Q: What is the starting design, and how does it sit?

A: It is a nanobody against a PA2169 family four-helix-bundle protein from Betaproteobacteria. Structures and outcomes here are all computed, and none is confirmed by experiment.

Q: These are the sequences, numbered sequentially rather than by an antibody scheme.

Target: MNNEEIITALNHLIEICKDGEYGFNECARHTSTSGLSQVLQLRAVASQRAADELQALVQEHGGTPERHGSLIGAVHRGWVTVRSGLSSNDDLAMLEECERGEDRAEREYGKALGLELPEPVREVVIRQYESLISHHDQIRSLRDMRKAA

Binder: QVQLVESGGGSVQAGGSLRLSCAASGNTSSIFAMGWFRQAPGKEREGVAALIVVLERTYYADSVKGRFTVSLDNAKNTVYLQMNSLKPEDTALYYCAAVTGISPSEIFDASAYEYWGQGTQVTVSA

Structure prediction before any mutation:
């Protein structure tokens, strides 16, 4: 891959991460459970840190890092704006929304790993993918516990 | 564009073994995950075993854990399914599938896979 192709792939993943940062923060603001809100806030921070790391890689390859997600007008691309969660009893629907966002992120990281990325970049993307899977398992567990209750 | 060709199917008695092969050709560097699915007559297609290529991480349906092993030969772009201790309920048409990106939560969701082989028949007699 040439540098422009690498930069394009990284900027796409940055967009995914910024969408996740926004999505998890919105879910955290609208959940009725303080413990769940805290878990989601940590996920938002993790998404922000992943974006920061990818932005540094873009700069190292001579590109202009993507700074924003696509969520202005893009609420429906794996994330939806938290429905008016004035009802605090809809945490299950919110967790299911988080899972859809994480599924999309994992698919897009998978597509990026199918590219011929330079080894230092590939190592970062693999590590971030493994972290995504781990955090997604946590969210799934929380959703499943609520279905059983 | 990816093409998948299964082989190794056949008839065997219960307790026997078979090894299925799935040879991938075309743009094989784009493949992120490969899976084995099966469909018995009158039943829904179900996931059996899968792997994420870059991580060499494997997944198995509960019904086949300990009996089936999926493995990859990168030099030949070929995935294998070693099936041991076969039972009559393993009788099915076995499909190989591949995809360019997938979440592990979807690893056995047939609708998540982009490329499919034609299938190879496995018949296990009592």
């Amino acid at each position: 891959m040439n540098n422009e192709e690498i930069i394009t792939a990284l900027n796409h993943l940055i967009e995914i991460c910024k969408d996740g940062e926004y999505g998890f923060n919105e879910c955290a603001r609208h959940t009725s459970t303080s413990g769940l809100s805290q878990v989601l806030q940590l996920r938002a921070v993790a998404s922000q840190r992943a974006a920061d790391e990818l932005q540094a890689l873009v700069q190292e390859h001579g590109g202009t890092p993507e700074r924003h997600g696509s969520l202005i007008g893009a609420v429906h691309r794996g994330w939806v704006t938290v429905r008016s969660g004035l009802s605090s009893n809809d945490d299950l629907a919110m967790l299911e929304e988080c899972e859809r966002g994480e599924d999309r992120a994992e698919r897009e990281y998978g597509k990026a790993l199918g590219l011929e990325l330079p080894e230092p970049v590939r190592e970062v993307v693999i590590r971030q993918y493994e972290s995504l899977i781990s955090h997604h398992d946590q969210i799934r567990s929380l959703r499943d516990m609520r279905k059983a209750a | 564009q990816v093409q998948l060709v299964e082989s190794g199917g056949g008839s065997v008695q219960a307790g026997g073994s078979l090894r299925l092969s799935c040879a991938a050709s075309g743009n094989t560097s784009s493949i992120f995950a490969m899976g084995w699915f099966r469909q018995a007559p009158g039943k829904e297609r179900e996931g059996v075993a899968a792997l994420i290529v870059v991580l060499e991480r494997t997944y198995y349906a509960d019904s086949v854990k300990g009996r089936f092993t999926v493995s990859l030969d990168n030099a030949k772009n070929t995935v294998y399914l070693q099936m041991n201790s076969l039972k009559p309920e393993d009788t099915a048409l076995y499909y190989c599938a591949a995809v360019t990106g997938i979440s592990p939560s979807e690893i056995f969701d047939a609708s998540a896979y982009e490329y499919w082989g034609q299938g190879t028949q496995v018949t296990v007699s009592a």

Which parts meet?

A: The binder lies across target helices. Its CDR1 and CDR2 cover a largely nonpolar patch around Leu113, Ile126 and Tyr129, while CDR3 reaches the target's charged Asp103, Glu106 and Arg107.

Q: Taking replacements in the binder, what does Ser103 to Leu do?

A: Ser103 hydrogen-bonds to the target's Asp103 and Glu106. Predicted binding is sharply reduced, with no reliable pose. Leucine probably crowds these acids while offering no hydrogen bond.

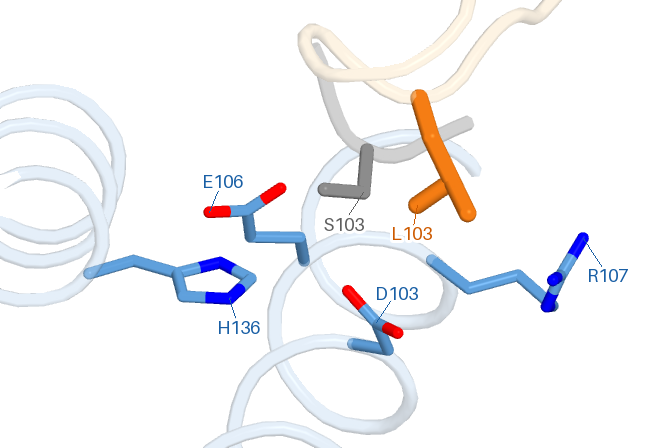
Ser103 to Leu near target Asp103 and Glu106, with the old side chain gray, the new orange and target residues blue. In every panel, a dashed line is a polar contact in that particular model; the description keeps to bonds found in a majority of the models.

Q: And Pro104 to Asp?

A: Pro104 rests against the target's Ile133. Predicted affinity decreases. Aspartate forms a salt bridge with target Arg140, but nearby Glu106 and Asp137 probably repel it.

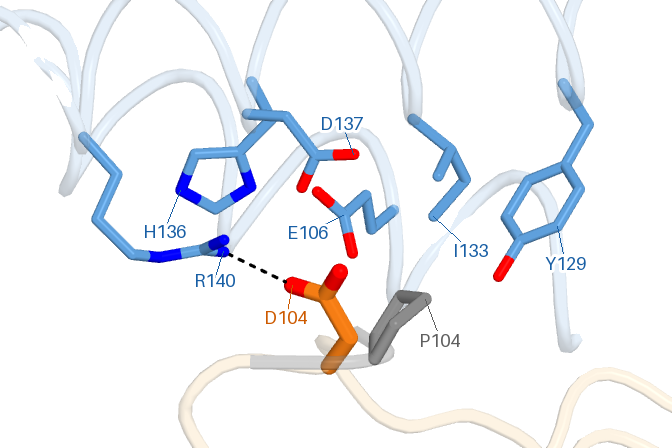
Pro104 to Asp among target Glu106, Asp137 and Arg140.

Q: What about Pro104 to Thr, at that same contact?

A: This is predicted to be neutral. Threonine still touches Ile133 and hydrogen-bonds to target Glu106, perhaps offsetting a lost bond between the binder's Ile102 backbone and Tyr129.

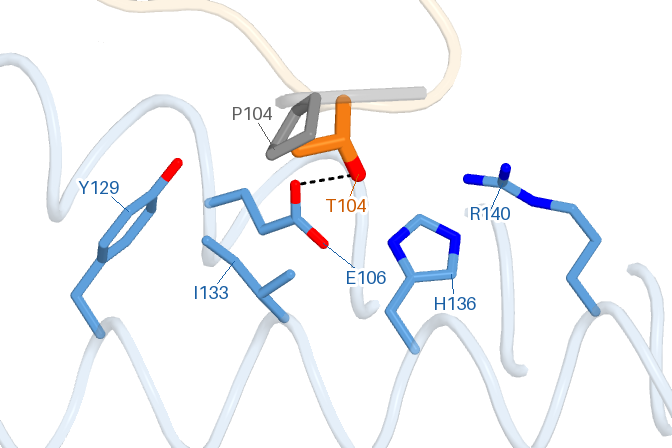
Pro104 to Thr beside target Glu106 and Ile133.

Q: How do Gly101 to Ser, Ser103 to Arg and Ser105 to Trp fare together?

A: Gly101 grazes the target, and both serines hydrogen-bond to its Asp103. The candidate is computed to be very unfavorable and finds no convincing placement. Crowding is plausible, though no single replacement can be blamed.

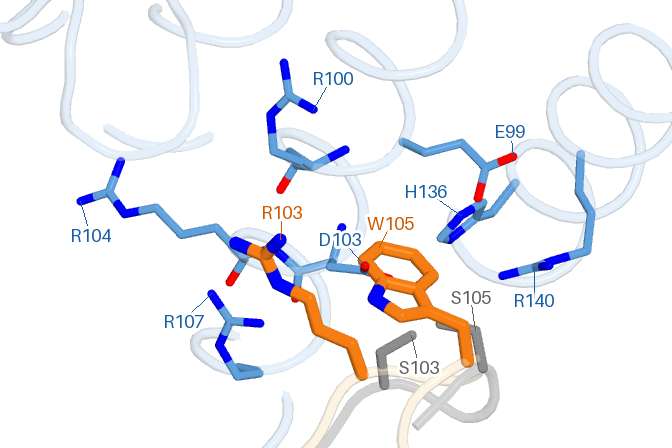
Ser103 to Arg and Ser105 to Trp, overlaid on the earlier pose near target Asp103 and Arg107.

Q: What happens with Phe32 to Leu?

A: Phe32, in CDR1, lies against the target's Gly110, Leu113 and Tyr129. Predicted affinity decreases steeply, and the pose becomes uncertain. The contacts do not explain why.

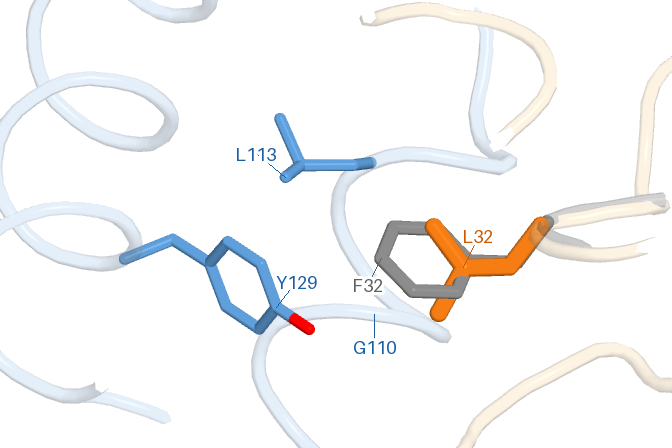
Phe32 to Leu, overlaid on the earlier pose by target Gly110, Leu113 and Tyr129.

Q: And Ser29 to Phe, Phe32 to Lys and Thr100 to Leu?

A: Besides Phe32's contacts, Ser29 brushes target Gly114, and Thr100 bonds backbone to backbone with Lys111. The set is predicted to be strongly deleterious, leaving no dependable pose. Lysine may suit the nonpolar patch poorly, but its effect is not isolated.

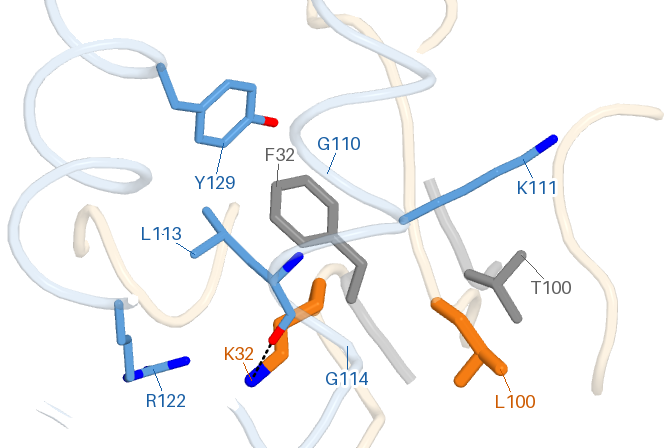
Phe32 to Lys and Thr100 to Leu near target Lys111, Leu113 and Tyr129.

Q: What of Pro104 to Thr, Ser105 to Arg and Phe108 to Leu?

A: Pro104 touches target Ile133, Ser105 bonds to Asp103, and Phe108 has no stable contact. Predicted binding is improved, making this the current lead. Arg105 forms salt bridges with the target's Glu96, Glu99 and Asp103, despite nearby Arg143, while Thr104 hydrogen-bonds to its Glu106 and Arg140. Matching the acidic patch probably helps, though credit belongs to the combination.

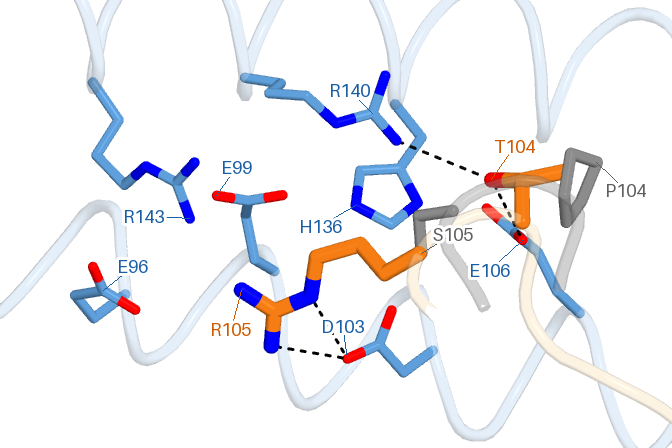
Ser105 to Arg and Pro104 to Thr by target Glu96, Glu99, Asp103 and Glu106.

Q: From there, what do Arg57 to His, Tyr59 to Ile and Arg105 to Lys do?

A: Arg57 pairs with target Asp137 and touches Ile133, which Tyr59 skims; Arg105 engages the acidic patch. Predicted affinity decreases greatly, without a trustworthy pose. Losing Arg57's salt bridge may contribute, since histidine is shorter and mostly uncharged.

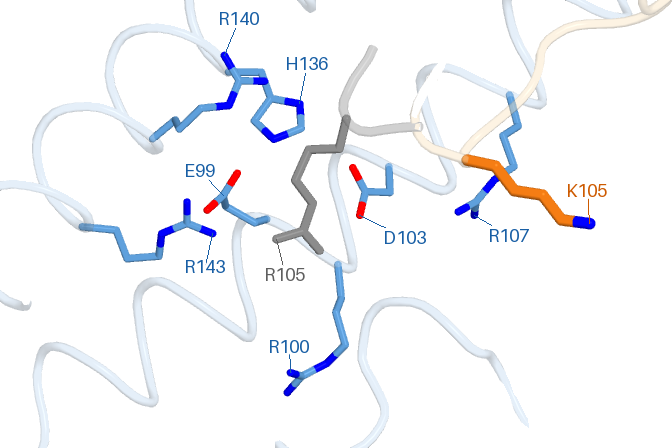
Arg105 to Lys, overlaid on the earlier pose near target Glu99 and Asp103.

Q: And Leu55 to Arg, Ile102 to Val and Arg105 to Asn?

A: Leu55 contacts target Tyr129 and Glu130, Ile102 is marginal, and Arg105 meets the acids. Predicted binding is essentially unchanged, so the current lead stays. Arg55 pairs with Glu130, and Asn105 hydrogen-bonds to the target's Glu99, Asp103, His136 and Arg140. These contacts may compensate for the lost salt bridges.

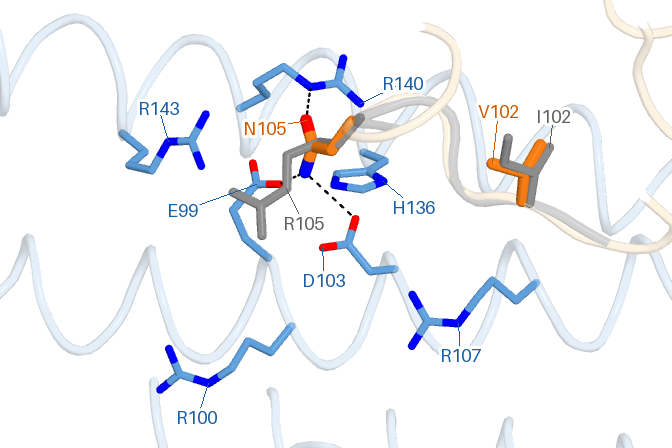
Arg105 to Asn and Ile102 to Val near target Glu99, Asp103 and Arg107.

Q: How about Phe32 to Leu, Leu55 to Lys and Thr104 to Trp?

A: Phe32 and Leu55 flank target Tyr129, and Thr104 bonds to target Glu106 and Arg140. This is computed to be highly unfavorable, with no settled pose. Leu32, already costly alone, could account for it.

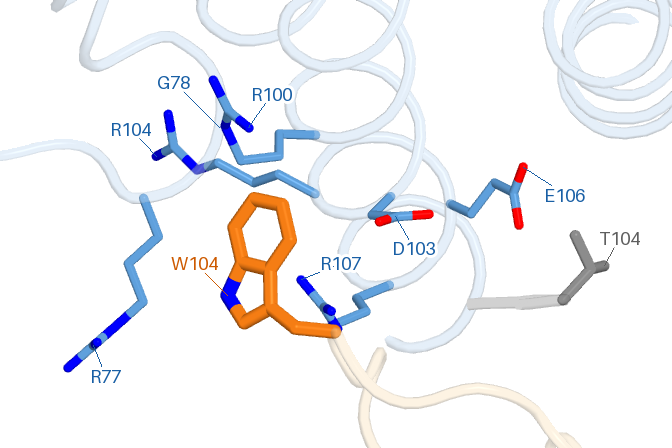
Thr104 to Trp, overlaid on the earlier pose near target Asp103, Glu106 and Arg107.

Q: What does Ile102 to Arg do alone?

A: Ile102 only brushes the target's Glu106 and Arg107. Predicted binding is much reduced. The binder adopts another pose, with Arg102 grazing target Gln59. Repulsion from Arg107 may disfavor the original placement.

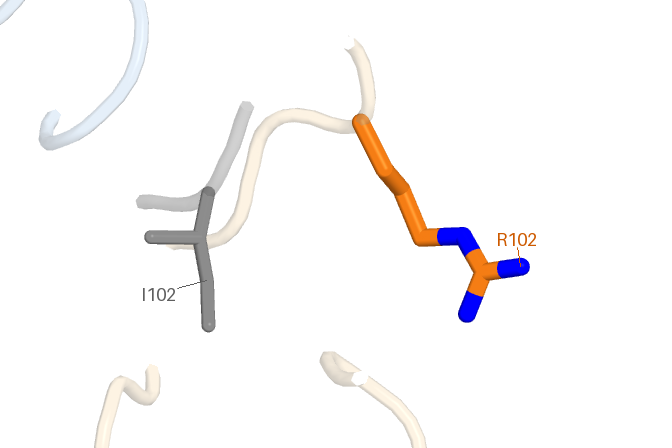
Ile102 to Arg, with the old binder overlaid on the new pose and no target residue close enough to draw.

Q: And Ile52 to Phe, Val54 to Leu and Gly101 to Asp?

A: Ile52 meets target Tyr129, Val54 meets Ile126, and Gly101 lies near Gly110. Together these are predicted to be severely deleterious, and no clear pose emerges. Each adds bulk, possibly overfilling a close fit.

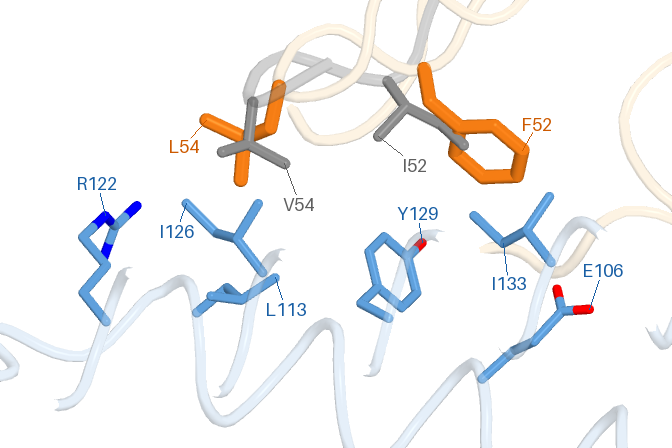
Val54 to Leu and Ile52 to Phe beside target Ile126 and Tyr129.

Q: What about Ile52 to Val, Ser103 to Thr and Thr104 to Pro?

A: Ile52 touches target Tyr129, while Ser103 and Thr104 bond to the target's Asp103 and Glu106 respectively. Predicted affinity decreases markedly, and placement is unresolved. Proline gives up threonine's hydroxyl and branching may crowd position 103, but the causes cannot be separated.

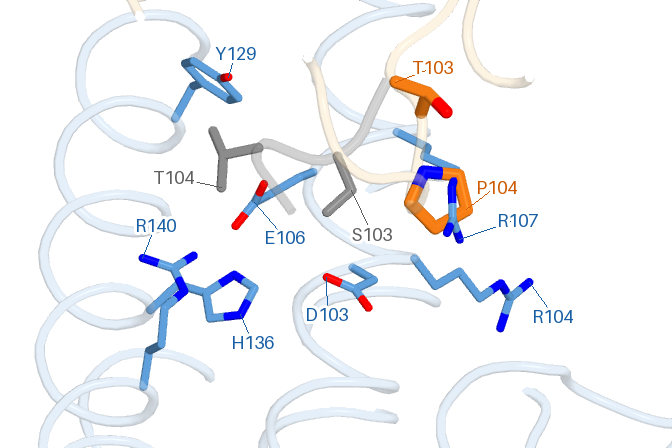
Thr104 to Pro and Ser103 to Thr, overlaid on the earlier pose by target Asp103 and Glu106.

Q: How does Phe32 to Asn fare?

A: Phe32 now rests on target Gly110 and Tyr129. The replacement is predicted to be beneficial and joins the current lead. Asn32 keeps the Gly110 contact and hydrogen-bonds to Tyr129, which the binder's Val54 now also touches. A smaller polar residue may let the loops settle closer.

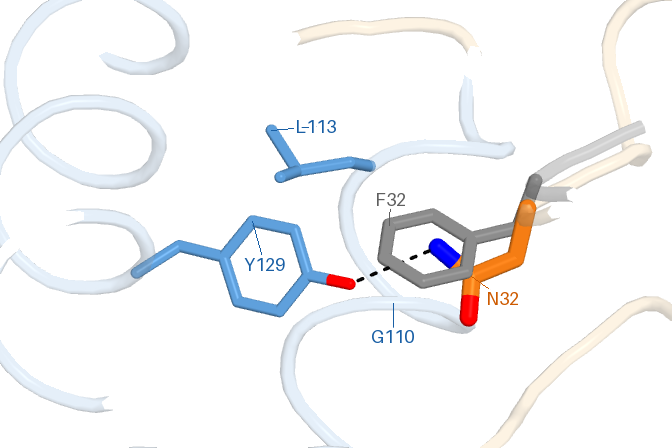
Phe32 to Asn beside target Gly110 and Tyr129.

Q: And Ser103 to Tyr?

A: Ser103 bonds to the target's Asp103 and Glu106. Predicted binding is heavily reduced, with no credible pose. Tyrosine keeps a hydroxyl, so size is the likely problem.

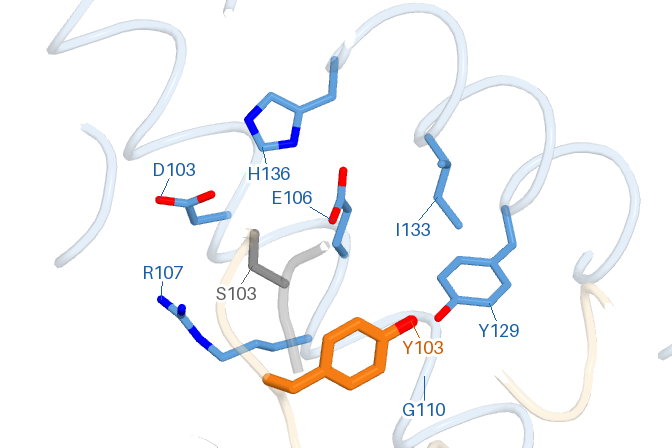
Ser103 to Tyr, overlaid on the earlier pose near target Asp103 and Glu106.

Q: What about Asn32 to Ser?

A: Asn32 touches target Gly110 and bonds to Tyr129. Predicted affinity is about the same, and Asn32 stays. Serine keeps only the Gly110 contact, suggesting that small size and polarity matter more than that hydrogen bond.

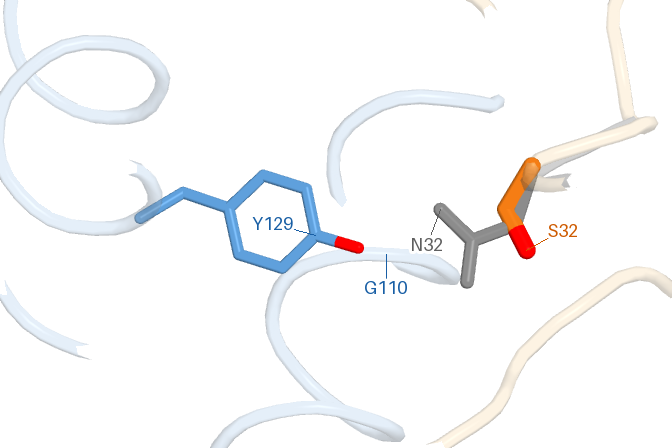
Asn32 to Ser beside target Gly110 and Tyr129.

Q: Which design is best overall?

A: The one carrying Phe32 to Asn, Pro104 to Thr, Ser105 to Arg and Phe108 to Leu. Its predicted binding is greatly improved over the start, with a confidently modelled interface.

Final binder: QVQLVESGGGSVQAGGSLRLSCAASGNTSSINAMGWFRQAPGKEREGVAALIVVLERTYYADSVKGRFTVSLDNAKNTVYLQMNSLKPEDTALYYCAAVTGISTREILDASAYEYWGQGTQVTVSA

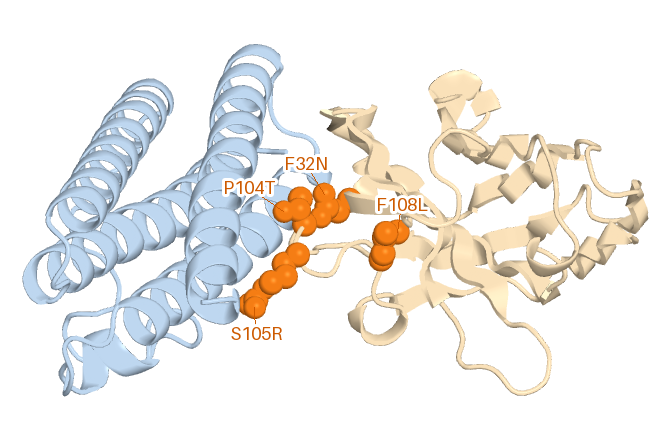
The final complex, with the target pale blue, the binder pale orange and changed side chains as orange spheres.

Q: What does this target want from a binder?

A: The predictions favor a small polar residue at binder position 32, with Ile52, Val54 and Leu55 covering the target's Ile126 and Tyr129, and Arg57 facing its Asp137. In CDR3, they favor Ser103, Thr104 and a hydrogen-bond donor such as arginine at 105, facing the target's Glu99, Asp103 and Glu106. Support for positions 52 to 57 and 105 comes only from contacts and combined replacements. The predictions disfavor leucine at 32, arginine at 102, bulk at 103 and aspartate at 104.